# Fitting a nanobody to a LytR/AlgR family response regulator

How can a binder cover a surface that mixes charged and oily side chains? Burying a hydrophobic patch releases water, but burying a charge without a partner costs energy. The target, a LytR/AlgR family response regulator protein from Bacteroidales, poses this problem with glutamates and basic residues lying among leucines, isoleucines and phenylalanines.

Target sequence: MKWFELLQQPQEEIESIFVKSDYKLIQVELKNILYIEGLKDYIKIYEENSPKPILSLMSMKSIEELLPASRFIRVHRSYIVQKDKIRIIDRGRIVFGKNYIPVSDSYKQIFQDFLNKRS

Starting nanobody (VHH): QVQLVESGGGLVQAGGSLRLSCAASRRIDDFPSVAWFRQAPGKEREFVAKIRLASGSTTYGDSVKGRFTISRDNAEYLVYLQMDSLKPEDTAVYYCAARTVVIVGGENEKKDYWGQGTQVTVSS

The predicted pose of the binder on its target:
């Protein structure tokens, strides 16, 4: 197949990633992620319809390198959120059930740009 | 299957400016990050700048820090390299690279896609 014909084919999107948790590699489907929280040396991956987050020993920068920016936005040094899961913004905070996710000053412009595209 | 295309290269006088653009065959922000590299004749490829697209965070090579700015254009899904205060030493072929992740053997593997390069020539 010629490379020109390859350019016309549908592009595959990444659907999942592997993270290390509890000495195991766990496959995490991107569509299930609500948000990711950074804690000291760990991240917590919060998923739809799961009572417990996945804990992984890695940095926020490291997980950011695994995620497409078309679907995920960093809003705080400690939070990355899936764009399509944002339903409620209350007084500048993103709401997931009982959890409120702040948008820090350093990230307000990128968040505002995202909101402008959705309006 | 991803194709990257650089543009904006050319000939410029020392002290001048150029802006390079990087486009992809799909949305550039489908990648976690995009970087610029350069290679002068007879030299190893050198890191120039990187942007993490989810955060907007940038990183620069020491030789260009303060003179070059990497940015993105939300409206056109492009990544730019603004090159100011150009020096003859900046003469090189500049490459855009996009990094993504694929699953190989149950692990995340980095996969880099490269453009064909664009020539930047800075005359004294």
């Amino acid at each position: 197949m010629k490379w020109f014909e390859l350019l016309q084919q549908p592009q595959e999107e990444i659907e999942s990633i592997f993270v290390k948790s509890d000495y195991k590699l766990i496959q995490v489907e991107l569509k299930n992620i609500l948000y990711i929280e950074g804690l000291k040396d760990y991240i917590k991956i919060y998923e739809e319809n799961s009572p417990k987050p996945i804990l992984s020993l890695m940095s926020m920068k490291s997980i950011e390198e695994l995620l497409p920016a078309s679907r995920f936005i960093r809003v705080h040094r400690s939070y990355i959120v899936q764009k399509d899961k944002i339903r409620i913004i209350d007084r500048g905070r993103i709401v997931f059930g009982k959890n409120y996710i702040p948008v820090s000053d350093s990230y307000k412009q990128i968040f505002q740009d995202f909101l402008n595209k959705r309006s | 299957q991803v194709q990257l295309v650089e543009s904006g290269g050319g000939l410029v006088q020392a002290g001048g400016s150029l802006r390079l653009s990087c486009a992809a065959s799909r949305r550039i922000d489908d990648f976690p990050s995009v970087a610029w590299f350069r290679q002068a004749p007879g030299k190893e490829r050198e890191f120039v700048a990187k942007i993490r697209l989810a955060s907007g965070s940038t990183t620069y090579g020491d030789s260009v820090k303060g003179r070059f700015t990497i940015s993105r254009d939300n409206a056109e899904y492009l990544v730019y390299l603004q090159m100011d205060s150009l020096k003859p030493e900046d003469t090189a072929v500049y490459y855009c690279a996009a990094r993504t992740v694929v699953i190989v053997g149950g692990e995340n593997e980095k996969k880099d896609y490269w453009g064909q390069g664009t020539q930047v020539t800075v005359s004294s």

All structures and binding effects here are computed, not measured. Numbering is sequential along each chain rather than by an antibody scheme, and residues belong to the nanobody unless marked as the target's. Each mutant is built from and compared with the current lead, the best design so far.

## 1. S55->Y + G56->D

Is S55->Y + G56->D predicted to favour binding? No, it is highly unfavourable, and no reliable complex emerges. In CDR2, S55 hydrogen-bonds to target E64 through both side chain and backbone, and rests against target R74. G56 only grazes target I110. Tyrosine may crowd the serine's niche, or aspartate may restrict the loop; the pairing leaves the cause open.

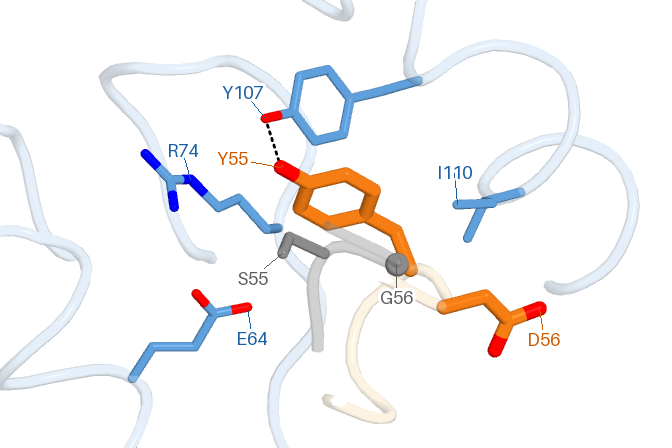
S55->Y + G56->D near target E64, R74 and I110, with old side chains gray, new ones orange and target residues blue. The close-ups each come from a single predicted structure, whose polar contacts are dashed; the text goes by what most predictions agree on, which may be fewer bonds.

## 2. S55->K

Which way does predicted affinity move with S55->K? Steeply downward, with no dependable binding geometry. Lysine might seem a natural partner for target E64, but it is long and would bring positive charge near target R74. This lone change suggests that the site needs serine's compact hydroxyl.

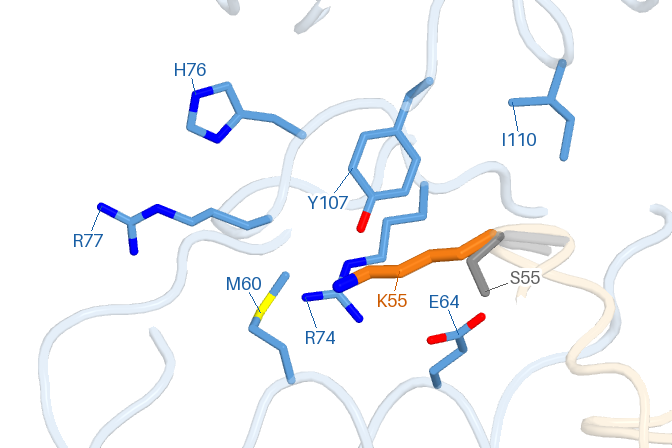
S55->K overlaid on the lead's pose, near target E64, R74 and H76.

## 3. A54->P + S55->R

Does A54->P + S55->R improve modelled binding? No, it is a large regression, leaving the docking uncertain. A54 nestles against target E64 and A69 and forms a backbone-to-backbone hydrogen bond with target R74. Proline lacks an amide hydrogen and constrains the loop, while arginine probably shares lysine's difficulties. Either could be responsible.

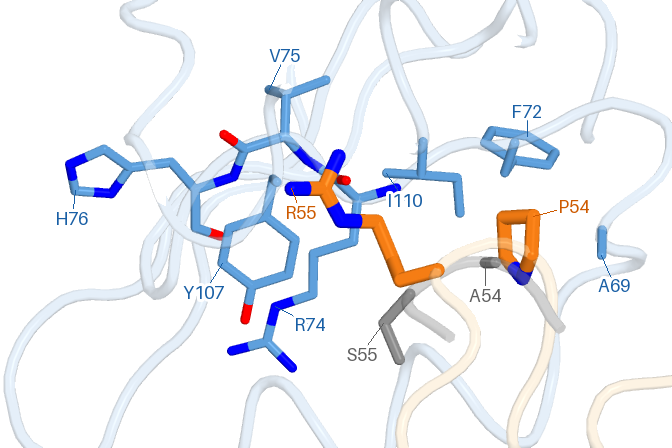
A54->P + S55->R superimposed on the lead's pose, beside target A69, F72 and R74.

## 4. S55->H + E107->L

Is S55->H + E107->L expected to strengthen the hold on the target? No, it becomes much weaker, and the nanobody cannot be placed reliably. E107 in CDR3 only brushes target L25, so the loss of S55 is the likelier cause. Histidine can hydrogen-bond, but its ring may be too bulky here.

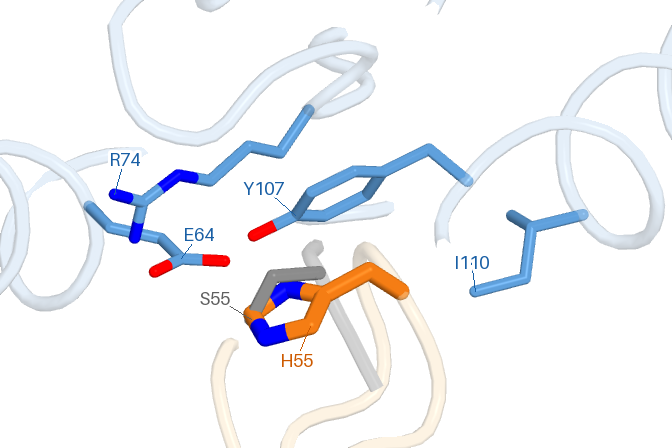
S55->H with target E64, R74, Y107 and I110.

## 5. F31->T

Is F31->T a favourable change in the prediction? No, it is strongly unfavourable, yielding no trustworthy complex. F31 makes only glancing contact with target P68 and A69, which does not explain so large a loss. Its ring may instead support the shape of CDR1.

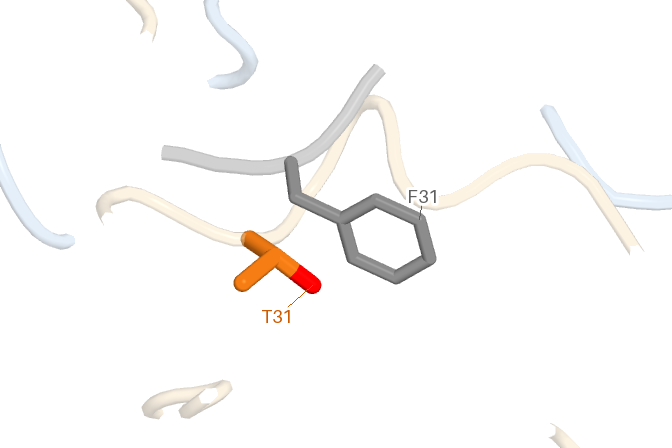
F31->T, with no target residue near enough to draw.

## 6. G106->V + N108->L

Where does computed affinity go with G106->V + N108->L? Far downward, and the binding mode becomes unclear. G106 skims target F18 and L25, whereas N108 lies against target F18 and hydrogen-bonds to its backbone. Leucine has no polar group to offer that strand, although branched valine might also distort CDR3.

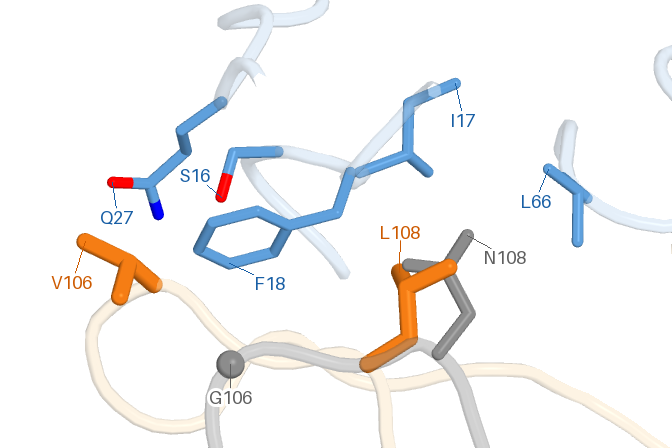
G106->V + N108->L placed on the lead's pose, near target S16, I17 and F18.

## 7. R26->S

Does the R26->S mutant improve predicted binding? No, it is about equal, so the current lead stays. R26 in CDR1 leans on target Q11 and hydrogen-bonds to the backbone of target E12. Serine scarcely reaches target Q11, while Q1 gains a backbone hydrogen bond to target Q9. These contacts appear dispensable or easily replaced.

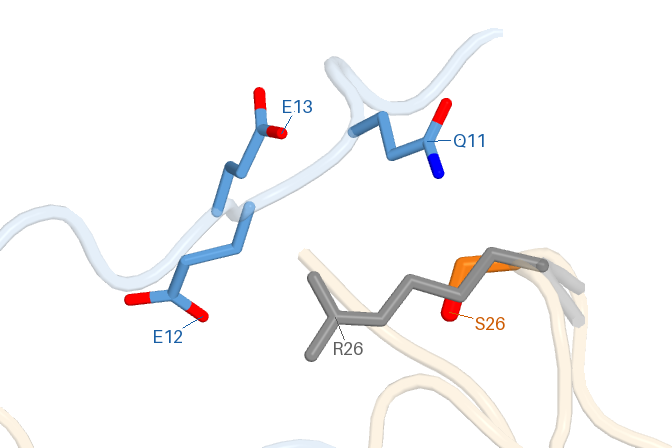
R26->S beside target Q11, E12 and E13.

## 8. D29->W + R52->L

Does D29->W + R52->L strengthen modelled binding? Yes, and both changes enter the current lead. W29 keeps aspartate's packing and backbone hydrogen bonds with target A69 and S70. R52 has a salt bridge to target E65 but sits near the like charge of target K61. Leucine gives up the bridge, removes the repulsion and fits against target K61, E64 and E65.

Elsewhere, P32 gains contact with target I14 and L66. R26 and S33 lose their hydrogen bonds to target E12 and E65, respectively, and V101 leaves target I14. Charge relief and better packing plausibly outweigh these losses, but neither change can be credited alone.

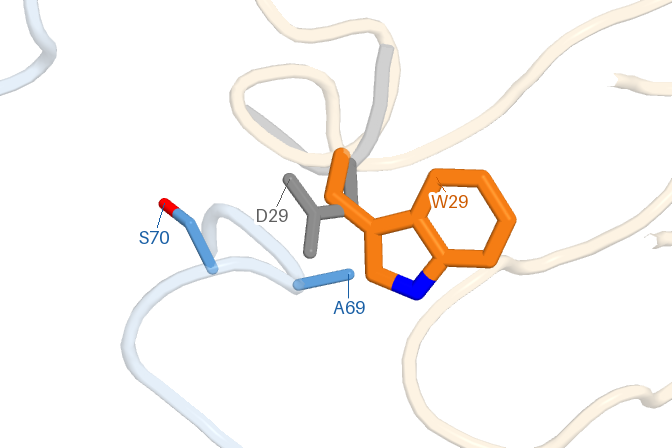
D29->W next to target A69 and S70.

## 9. D30->E + N108->S

Is D30->E + N108->S computed to be favourable? No, it is very unfavourable, with no credible docking. D30 hydrogen-bonds to target S70, and N108 now touches target I17 as well as F18. Both replacements stay polar, so reach may be the issue: glutamate could overshoot, or serine could fall short of the strand.

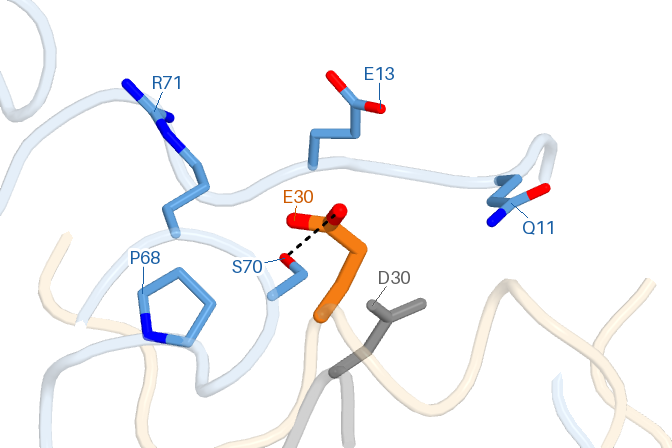
D30->E near target P68, S70 and R71.

## 10. S55->R + Y113->K

In which direction does S55->R + Y113->K shift expected affinity? Sharply downward, without a well-defined complex. The mutant removes the serine hydroxyl that engages target E64 and the CDR3 tyrosine that hydrogen-bonds to target E12. Positive replacements apparently do not compensate, even near glutamates, though their separate costs are unknown.

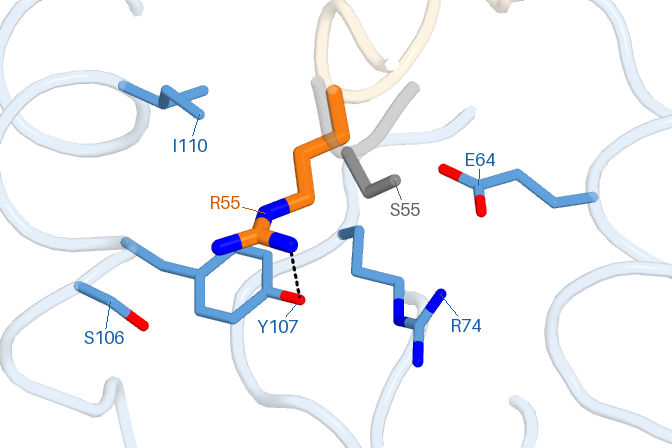
S55->R among target E64, R74, Y107 and I110.

## 11. I103->V + G106->F

Is I103->V + G106->F an improvement in predicted binding? Yes, and this mutant becomes the current lead. I103 spans target S16, I17 and F18, while the smaller valine retains only target F18. F106 turns glycine's marginal contact into packing against that same ring. Aromatic contact may be the gain, with valine making room, but the changes are not tested separately.

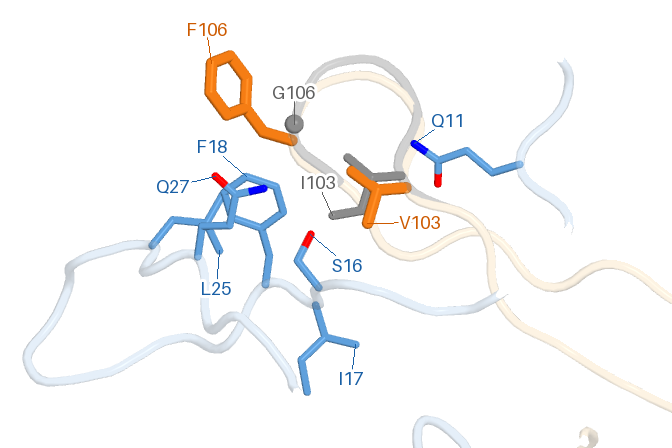
I103->V + G106->F around target S16, I17, F18 and L25.

## 12. P32->L + N108->A

Is the grip predicted to tighten with P32->L + N108->A? No, it weakens greatly, and no convincing arrangement is found. P32 sits against target I14 and the stretch from E65 to P68. Leucine is also hydrophobic but lacks proline's compact rigidity. Alanine, meanwhile, removes the amide with which N108 engages the target strand. Either loss could matter.

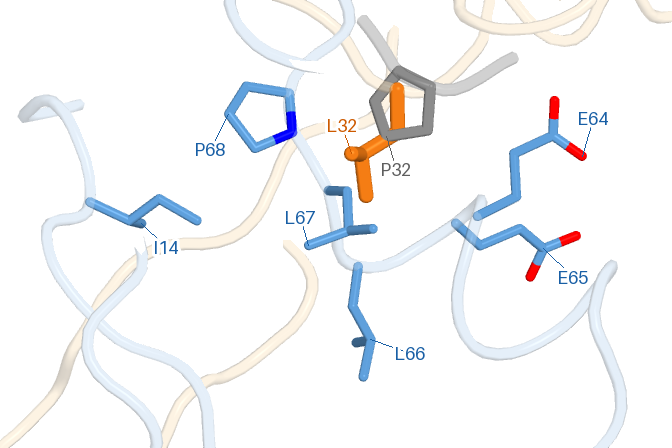
P32->L with target I14, E65, L66, L67 and P68.

## 13. S57->M + V101->L

Does the prediction favour S57->M + V101->L? No, it is unfavourable. Methionine settles against target K61, which serine hardly reaches, and L101 keeps valine's contact with target L66. However, L52 loses target K61 and P32 loses target I14. The larger side chains seem to displace useful packing.

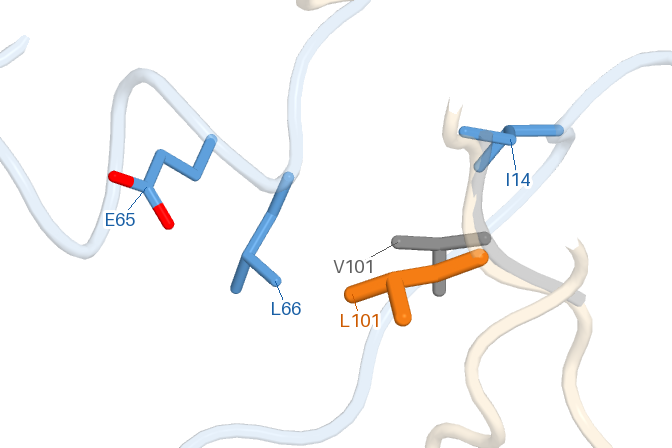
V101->L near target I14, E65 and L66.

## 14. W29->Y

Which way does modelled affinity move with W29->Y? Upward, so tyrosine joins the current lead. It preserves tryptophan's packing and backbone hydrogen bonds with target A69 and S70. Framework E76 gains a salt bridge to target K83, while P32 loses contact with target P68. The smaller ring may permit a better seating, since its own contacts do not explain the gain.

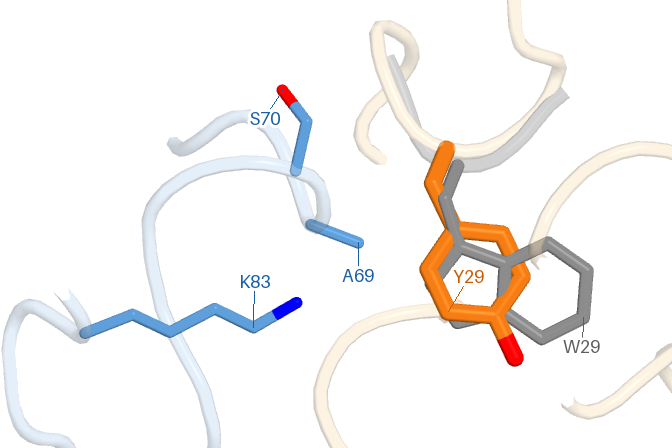
W29->Y beside target A69, S70 and K83.

## 15. L52->R + N108->Y

Does L52->R + N108->Y improve computed binding? No, it is a large regression. Arginine restores the salt bridge to target E65, along with the unfavourable proximity to target K61. Y108 keeps a hydrogen bond to the backbone of target F18 but trades target I17 for L66. F106 gains target L25, yet P32 loses target I14 and L66. Renewed repulsion, tyrosine's bulk or both may unsettle the fit.

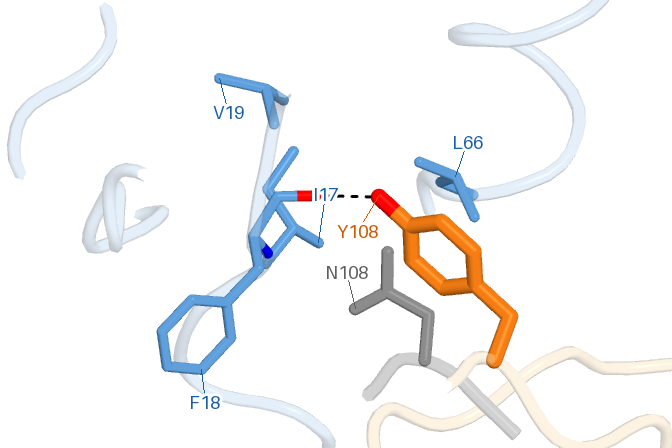
N108->Y with target I17, F18, V19 and L66.

## What this target wants

The best design is mutant 14, carrying D29->Y + R52->L + I103->V + G106->F. Its interface is modelled with confidence, and it is predicted to bind far better than the start.

Final sequence: QVQLVESGGGLVQAGGSLRLSCAASRRIYDFPSVAWFRQAPGKEREFVAKILLASGSTTYGDSVKGRFTISRDNAEYLVYLQMDSLKPEDTAVYYCAARTVVVVGFENEKKDYWGQGTQVTVSS

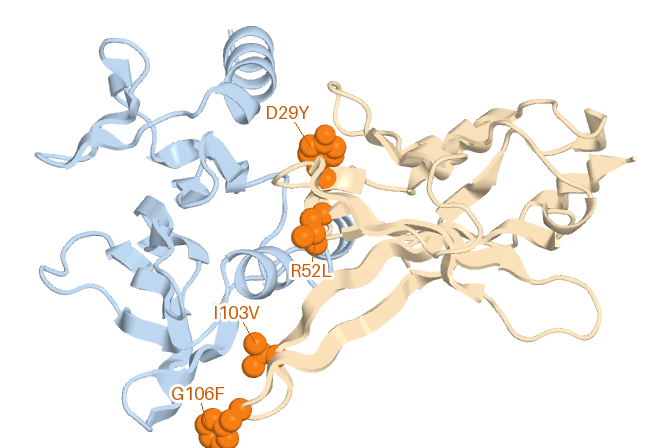
The final complex, with the target pale blue, the nanobody pale orange and side chains that differ from the start as orange spheres.

In CDR2, the predictions favour small A54 and S55 against target E64 and R74, with neutral L52 beside target K61 and K50 pairing with target E65. In CDR1, they favour tyrosine at 29 along target A69 and S70, with D30 bonding to that serine, F31 retained and compact P32 against target I14 and L66.

In CDR3, they favour hydrophobic V101 on target L66, V103 and F106 on target F18, and the amide of N108 at that residue's backbone. Framework R72, N74 and E76 extend the interface to target I110, D113 and K83, respectively.

The predictions argue against large or positive side chains at 55, a small polar residue at 31, and added bulk at 57 and 101 together. Replacing N108 also looks risky, although every such mutant carries a second change.